# Antibody Fv variants against a bacterial aspartate dehydrogenase

Target, bacterial aspartate dehydrogenase: MSKFRIPKTNSVPYDSDKQIAVIKCSICTGEQVAGFKSKEDGHFTEVMLIRDAKDLEMFKKMYKVTEVKKEY

Starting Fv, numbered sequentially along each chain: VH: EVQLVESGAEVKKPGSSVKVSCKASGYTFTDYSIHWVRQAPGQGLEWMGGIVIGFDNTYYAQKFQGRVTITADESTSTAYMELSSLRSEDTAVYYCARVSLEPPAIMDVWGQGTTVTVSS VL: QSALTQPASVSGSLGQSVTISCTGTSSGGGSFKGVSWYQQHPGKAPNLMIYETDRLSGVSNRFSGSKSGNTASLTISGLQAEDEADYYCSSVVYPFIFVFGGGTKLTVL

This is the structural model for those sequences.
Amino acid sequence: MSKFRIPKTNSVPYDSDKQIAVIKCSICTGEQVAGFKSKEDGHFTEVMLIRDAKDLEMFKKMYKVTEVKKEY
Amino acid sequence: EVQLVESGAEVKKPGSSVKVSCKASGYTFTDYSIHWVRQAPGQGLEWMGGIVIGFDNTYYAQKFQGRVTITADESTSTAYMELSSLRSEDTAVYYCARVSLEPPAIMDVWGQGTTVTVSS
Amino acid sequence: QSALTQPASVSGSLGQSVTISCTGTSSGGGSFKGVSWYQQHPGKAPNLMIYETDRLSGVSNRFSGSKSGNTASLTISGLQAEDEADYYCSSVVYPFIFVFGGGTKLTVL
């Protein structure tokens, strides 16, 4: 048996009508995490650790994101 | 059929390096990441790191940072793990496993494992 | 030392049920997630059994996964001799970053 029964998910592509792509920047640790913030309630879903420009480029290409804003 | 086939067993001396290969077949190589997990005799599974195929982004467990290098060759659908400055504690079976770029993040197919023995 | 805590061993008699726990160390809402369960027989590669609460196709419905707070559980009912194996949980810290529990040896009496 090789097939896995995969639960339905709401991951990629993101819904730009309801979400904004942001990078959350921790002042305490300097860690940057890219993800999606709900326009309705502000809930942030973490997607990818951003260590450098190469990680950021991968995030943009993988999720078809054209711009992303940093938040602190 | 989806397969990951690893290179053969290795016997190494302390201070040397080992490079294990993981040849993928039966699927689109660039739709996945390849991860390396080792298991010392009688011990548990230990994630070492991985590479996102197509993007070449790598991730390493802190324990192995600086000693492990993970690479891939898209033209041969093969991933590699190189571990340097070997010690007797590095004696283990080394597995490769794939993880889809689309969720869920699961290791659904594993290689058969490569035994690396480090002895003087 | 592992970020995910599992008991070292559990045992049960044929036909009984056992539960193997997997406890995360952080409760920050995103640090204990994407839990998977793997079965490993001696000399074999690990086999994916369960992601969160979903079974891999072809895995017996005797195996079930659950999660409450920072603890995930694998329950095996109707124990059979072939269930004797090592069981590992794993968690996804961020995409492409994994951690395993220390493993649990299941003995079928």

All structures and binding changes described here were predicted by computation, not observed in an experiment.

## Heavy-chain CDR-H2 and light-chain CDR-L3

The first mutant, combining heavy-chain Asn57Tyr with light-chain Leu56Ala and Pro95Leu, was predicted to bind worse than the starting Fv, our initial reference. Tyr57 kept a hydrogen bond to target Asp55 and reached Met48, but gave up the asparagine's bond to the target Lys54 backbone. On the light chain, Ala56 still met target Phe4, and Leu95 gained a main-chain hydrogen bond with target Val47. The lost bond was a plausible cost, though the mutations could not be separated.

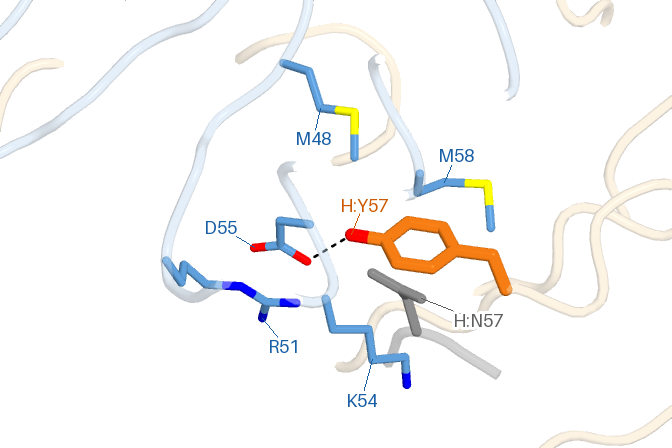
Heavy-chain Asn57Tyr near target Lys54, Asp55 and Met58, with the old side chain gray, the new one orange and target residues blue. Throughout, dashed lines are the polar contacts of just the one model drawn; only those that persist from model to model count as bonds in the text.

With heavy-chain Phe55Arg and Tyr59Asp and light-chain Tyr94Val built in, the Fv became a far looser predicted partner. It could not be placed reliably, so only the old contacts offered clues. Phe55 had lain against target Met58, Lys61 and Met62, and Tyr59 against target Arg51, while Tyr94 had hydrogen-bonded to target Glu31 and covered Val33 and Leu49. Removing these rings probably stripped away too much packing surface.

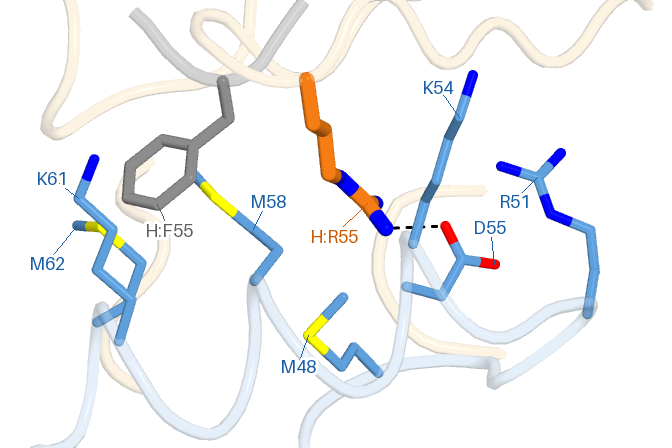
Heavy-chain Phe55Arg with target Met58, Lys61 and Met62.

When the Fv took on heavy-chain Phe55Ile and Asn57Arg and light-chain Tyr94Lys, its computed engagement was severely impaired. Again no dependable binding geometry emerged. I suspected that arginine was too long to reproduce Asn57's hydrogen bonds, and that lysine was a poor match for the target's nonpolar Val33 and Leu49.

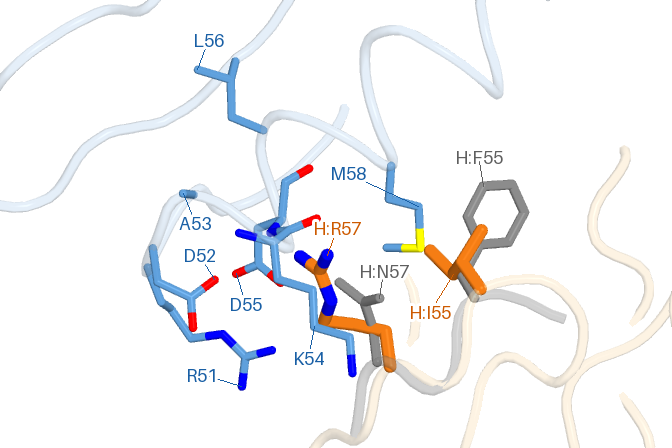
Heavy-chain Asn57Arg and Phe55Ile, superimposed on the reference pose, near target Lys54, Asp55 and Met58.

Light-chain Phe96Leu alone weakened predicted binding. The phenylalanine had rested on target Met58, whereas leucine found no lasting contact. The Fv shifted, bringing heavy-chain Leu101 against target Met62. Aromatic rings pair well with methionine, and hydrophobicity without the ring's reach was apparently not enough.

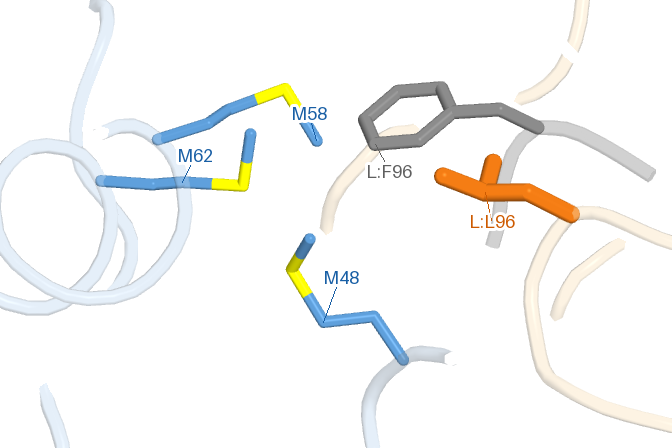
Light-chain Phe96Leu beside target Met48, Met58 and Met62.

For heavy-chain Asp56Arg and Pro104Ala with light-chain Phe96Arg, expected binding was far weaker than the reference's, and the complex could not be modelled with confidence. Asp56 had bonded through its backbone to target Lys54, and Pro104 had touched target Ile6. Replacing the ring beside target Met58 with a charge seemed a likely problem, given that even leucine had been unfavorable there.

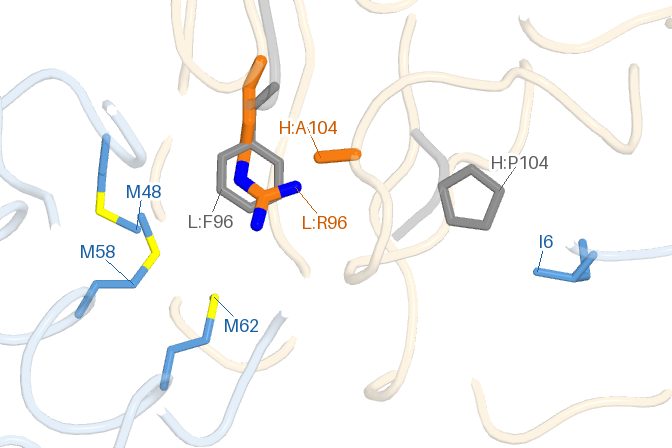
Light-chain Phe96Arg and heavy-chain Pro104Ala, superimposed on the reference pose, with target Ile6, Met58 and Met62.

With light-chain Val93Arg, the Fv was expected to bind more tightly. Valine had made no consistent contact, but arginine was long enough to form a salt bridge with target Glu46, the probable source of the gain. Nearby, light-chain Tyr94 picked up target Met48, while light-chain Pro95 eased away from target Val47. This mutant became the reference.

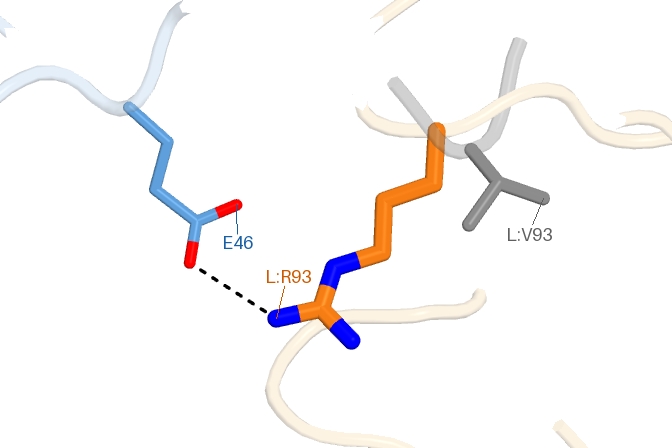
Light-chain Val93Arg with target Glu46.

## The CDR3 loops and the target's N-terminal segment

The mutant carrying heavy-chain Pro103Ser with light-chain Arg93Lys and Pro95Leu was predicted to bind better. Pro103 had only grazed target Phe4, whereas serine hydrogen-bonded to the target Pro7 backbone. Leu95 lay against target Val47 and formed a main-chain hydrogen bond with it, although Lys93 lost the salt bridge. The pose also moved, bringing heavy-chain Tyr59, Ala105 and Ile106 against target Met58, Thr9 and Ile6, respectively. No single mutation could claim the credit, and all three entered the new reference.

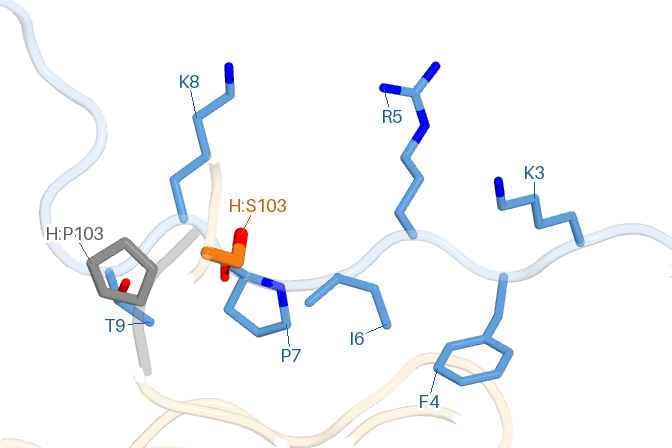
Heavy-chain Pro103Ser along target residues Lys3 to Thr9.

Introducing heavy-chain Ser103Glu left the Fv an essentially unchanged partner in the prediction. Glutamate traded the bond to target Pro7 for contact with Ile6, and target Thr9 slipped away from heavy-chain Ala105 and light-chain Tyr51. The new packing may have offset those losses. The reference kept its serine.

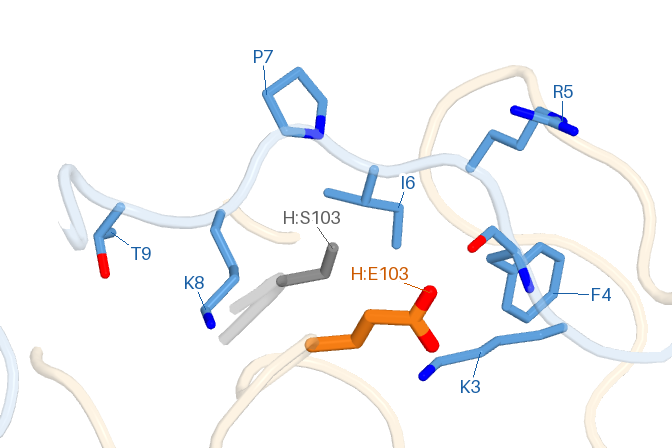
Heavy-chain Ser103Glu near target Ile6, Pro7 and Thr9.

Once heavy-chain Glu102Lys and light-chain Tyr94His were added, modelled engagement was impaired. Heavy-chain position 102 only skimmed the target around Lys8 and Thr9 with either side chain. His94 retained the tyrosine's contacts with target Val33 and Leu49 but not Glu46, and target Thr9 again lost its packing partners. Either the smaller ring or a positive charge near target Lys8 could have been responsible.

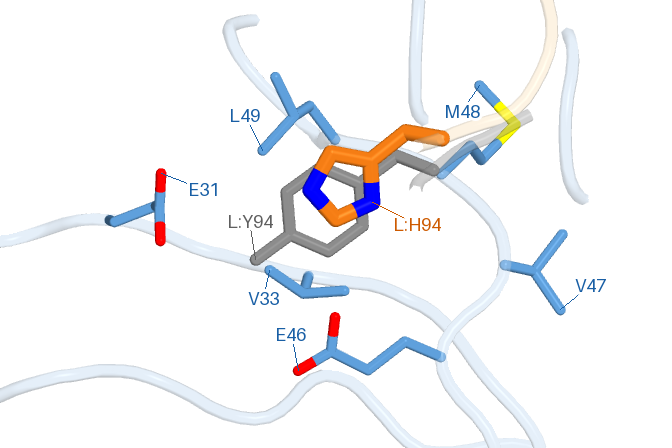
Light-chain Tyr94His among target Glu31, Val33, Glu46 and Leu49.

Together, heavy-chain Ala105Leu and light-chain Lys93Arg strengthened predicted binding. Where alanine had touched target Thr9, leucine extended across Asn10 and Val12, and Arg93 restored the salt bridge to target Glu46. Light-chain Lys33 also settled against target Val12, while heavy-chain Ile106 left target Ile6. Both the added nonpolar surface and the charge pair plausibly helped, and both mutations were carried into the reference.

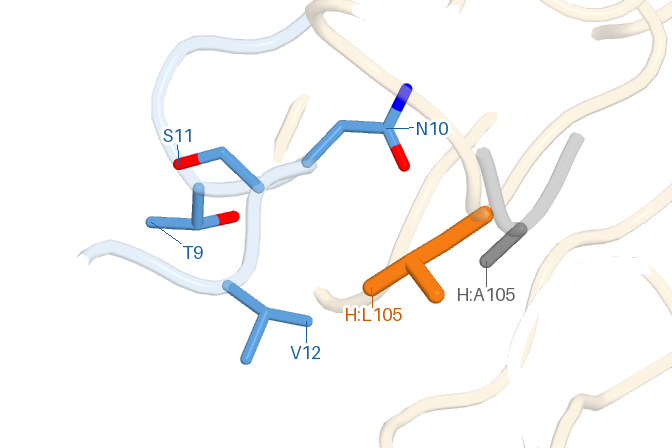
Heavy-chain Ala105Leu beside target Thr9, Asn10, Ser11 and Val12.

For heavy-chain Ser103Leu, computed binding was weaker than the reference's. In this background, Ser103 sat against target Asn10 and bonded to it through its own backbone. Leucine kept the contact without the bond. Light-chain Lys33 and Tyr51 lost target Val12 and Thr9, although light-chain Leu95 gained target Met48 and Tyr63. Since glutamate had been tolerated earlier, I suspected a disturbed loop fit in this background more than a simple size limit.

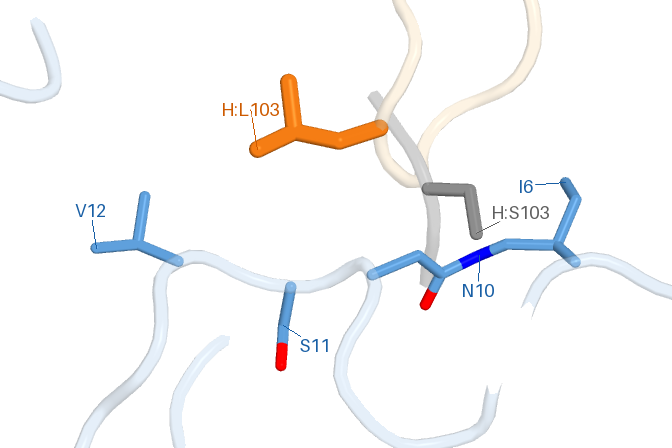
Heavy-chain Ser103Leu with target Ile6, Asn10 and Val12.

## CDR-H2 and the neighboring loops

With heavy-chain Asn57Tyr, Ser103Thr and Ile106Tyr, the Fv was expected to bind much less tightly. Tyr57 again lacked the bond to the target Lys54 backbone, and heavy-chain Val52 came away from target Met58. Thr103 and Tyr106 both abandoned target Asn10, the former just brushing Thr9 and the latter meeting Ile6. New light-chain contacts with target Met48 apparently could not compensate for disruption in both regions.

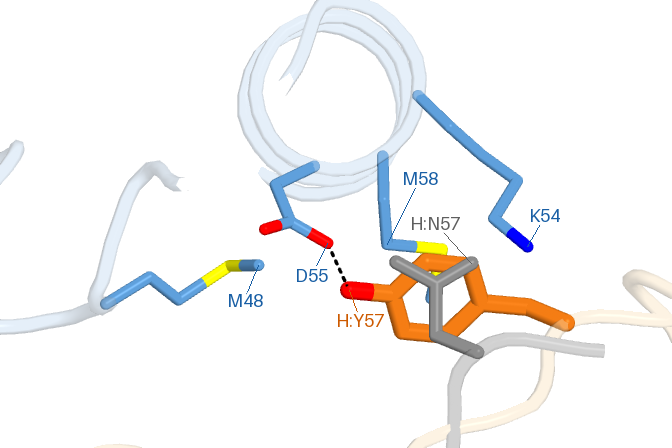
Heavy-chain Asn57Tyr with target Met48, Lys54, Asp55 and Met58.

The heavy-chain Tyr59His, light-chain Tyr94Met mutant was predicted to bind far worse. Histidine scarcely reached target Arg51, on which the tyrosine had rested. Met94 still lay against the target strands but could not replace the hydroxyl's hydrogen bond to Glu31. Heavy-chain Asn57 also lost its hold on target Lys54, which formed a salt bridge with heavy-chain Asp56. Gaining a charge pair was thus no guarantee of a better result.

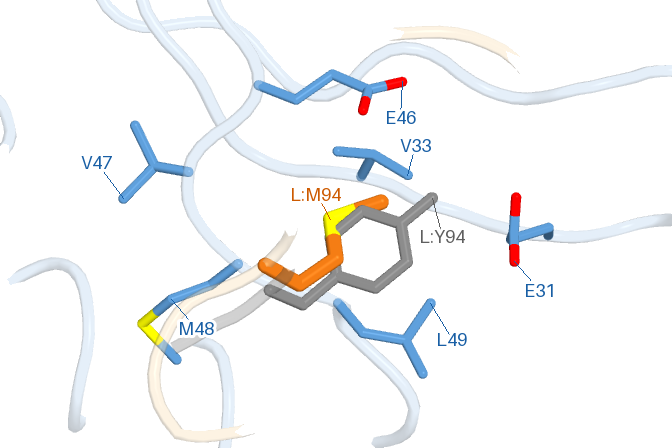
Light-chain Tyr94Met among target Glu31, Val33, Glu46 and Met48.

## The light-chain flank and CDR-H2

Building in light-chain Lys33Ile and Leu56Ile made the Fv a looser predicted partner. Ile33 preserved contact with target Val12 but had no amino group to replace lysine's hydrogen bond to the target Glu46 backbone. Ile56 met target Pro7 instead of Phe4, and heavy-chain Leu105 gained target Ser11. The missing hydrogen bond was my preferred explanation, though it was not tested alone.

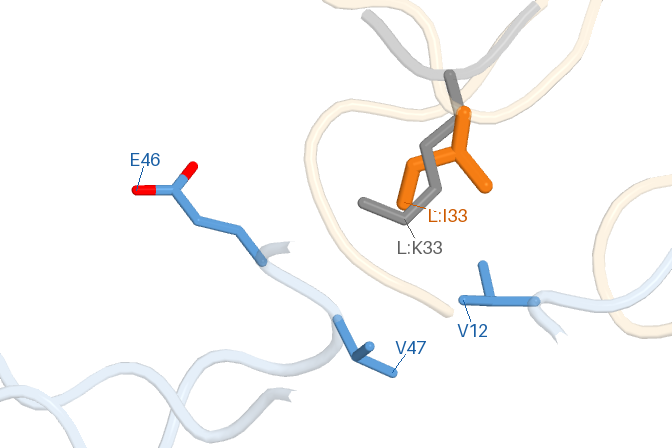
Light-chain Lys33Ile near target Val12, Glu46 and Val47.

When the Fv took on heavy-chain Tyr59Gln with light-chain Ser57Phe and Arg93Gly, its modelled engagement was greatly impaired. Gln59 lost target Arg51, glycine removed the salt bridge to target Glu46, and Phe57 lay against target Lys3 and Phe4 where serine had met Phe4 and Arg5. The Fv moved, and heavy-chain Asp56 and Asn57 lost their bonds to target Lys54. The new contacts, including heavy-chain Phe55 with target Glu57, seemed poor substitutes.

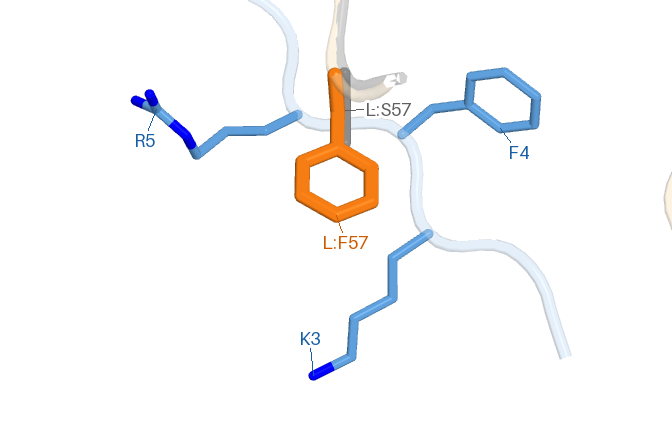
Light-chain Ser57Phe near target Lys3, Phe4 and Arg5, with the reference superimposed on the new pose.

Light-chain Leu56Ala by itself left predicted binding about as it was. Leucine had leaned on target Phe4, while alanine made only a glancing contact with Arg5. Although present in the starting Fv too, this hydrophobic contact apparently contributed little. The reference retained leucine.

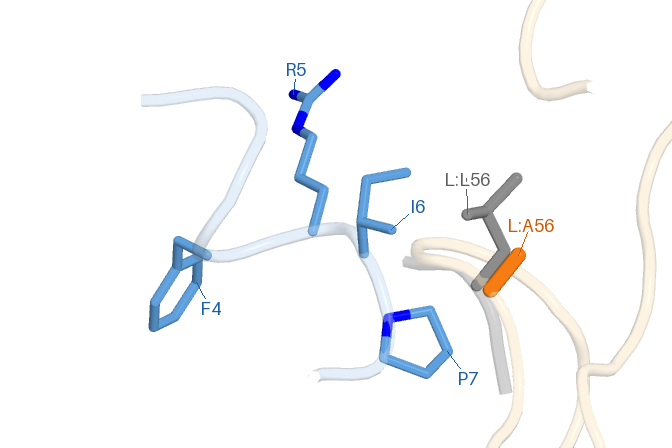
Light-chain Leu56Ala beside target Phe4, Arg5, Ile6 and Pro7.

For heavy-chain Asn57Tyr with light-chain Tyr51Leu, expected binding fell far below the reference's. Tyr51, a framework residue, had supported target Thr9 and Asn10, and leucine held neither. Tyr57 once more lacked the bond to the target Lys54 backbone. As the pose changed, the backbones of heavy-chain Asp56 and Thr58 lost their bonds to target Lys54 and Arg51, suggesting that CDR-H2 had slipped out of register.

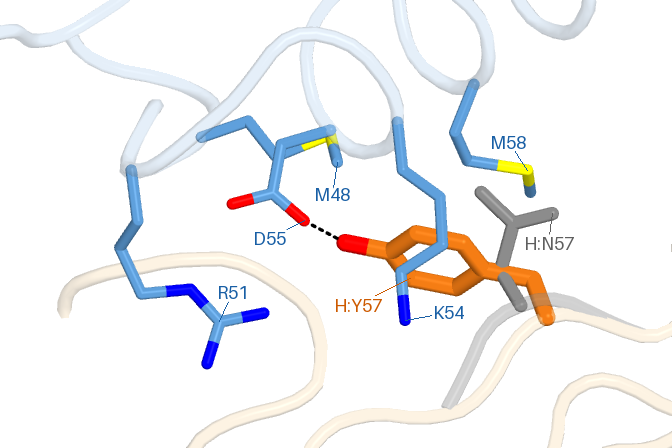
Heavy-chain Asn57Tyr near target Arg51, Lys54, Asp55 and Met58, with the reference superimposed on the new pose.

With heavy-chain Asn57Tyr and Ser103Met and light-chain Leu56Ala, the Fv was expected to bind far less tightly. In a shifted pose, heavy-chain positions 56 and 57 lost their hydrogen bonds to target Lys54, and Met103 let go of target Asn10. Light-chain contacts with target Val12 and Thr9 were lost as well. Light-chain Ala56 still touched target Phe4 and had been neutral alone, so the heavy-chain mutations were the likelier causes.

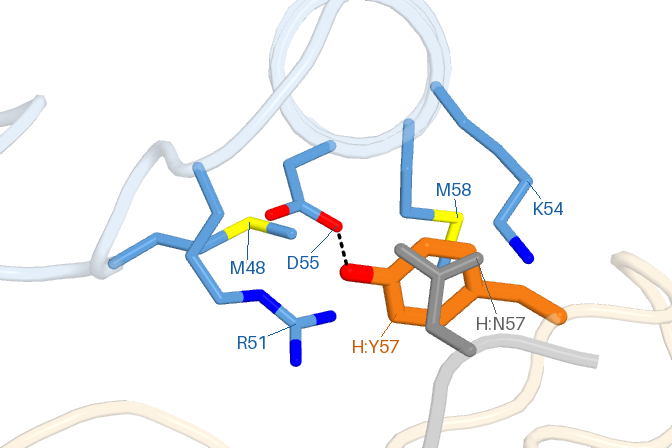
Heavy-chain Asn57Tyr among target Met48, Arg51, Lys54, Asp55 and Met58.

## The whole interface

The best design carried heavy-chain Pro103Ser and Ala105Leu with light-chain Val93Arg and Pro95Leu. It was predicted to bind far better than the starting Fv, and its interface was modelled with confidence.

Its sequence: VH: EVQLVESGAEVKKPGSSVKVSCKASGYTFTDYSIHWVRQAPGQGLEWMGGIVIGFDNTYYAQKFQGRVTITADESTSTAYMELSSLRSEDTAVYYCARVSLESPLIMDVWGQGTTVTVSS VL: QSALTQPASVSGSLGQSVTISCTGTSSGGGSFKGVSWYQQHPGKAPNLMIYETDRLSGVSNRFSGSKSGNTASLTISGLQAEDEADYYCSSVRYLFIFVFGGGTKLTVL

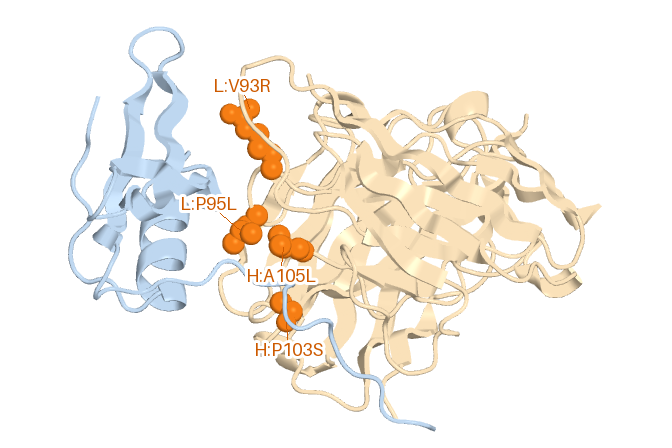
The final complex, with the target pale blue, the Fv pale orange and side chains that differ from the start as orange spheres.

Around the target helix, the predictions favored aromatic rings at heavy-chain 55 and light-chain 96 against target Met58 and Met62, and tyrosine at heavy-chain 59 against target Arg51. They also favored a compact asparagine at heavy-chain 57, bonding to target Asp55 and the Lys54 backbone. Every mutant that replaced one of these fared worse, though only light-chain Phe96 was changed alone.

Along the target strands, the best-supported preference was arginine at light-chain 93, which paired with target Glu46 where valine, lysine and glycine did not. The favored light chain also offered Tyr94 for both nonpolar contact and a bond to target Glu31, with Leu95 and Lys33 bonding to the target backbone at Val47 and Glu46, respectively.

At the target's N-terminal loop, the favored arrangement was a small, polar serine at heavy-chain 103, a nonpolar leucine at heavy-chain 105 and tyrosine at light-chain 51, together covering target Thr9, Asn10 and Val12. Light-chain 56 could be trimmed to alanine with little effect. Overall, the predictions argued against shrinking or charging the interface aromatics, placing large nonpolar residues at heavy-chain 103, and trading hydrogen bonds to the target backbone for extra bulk.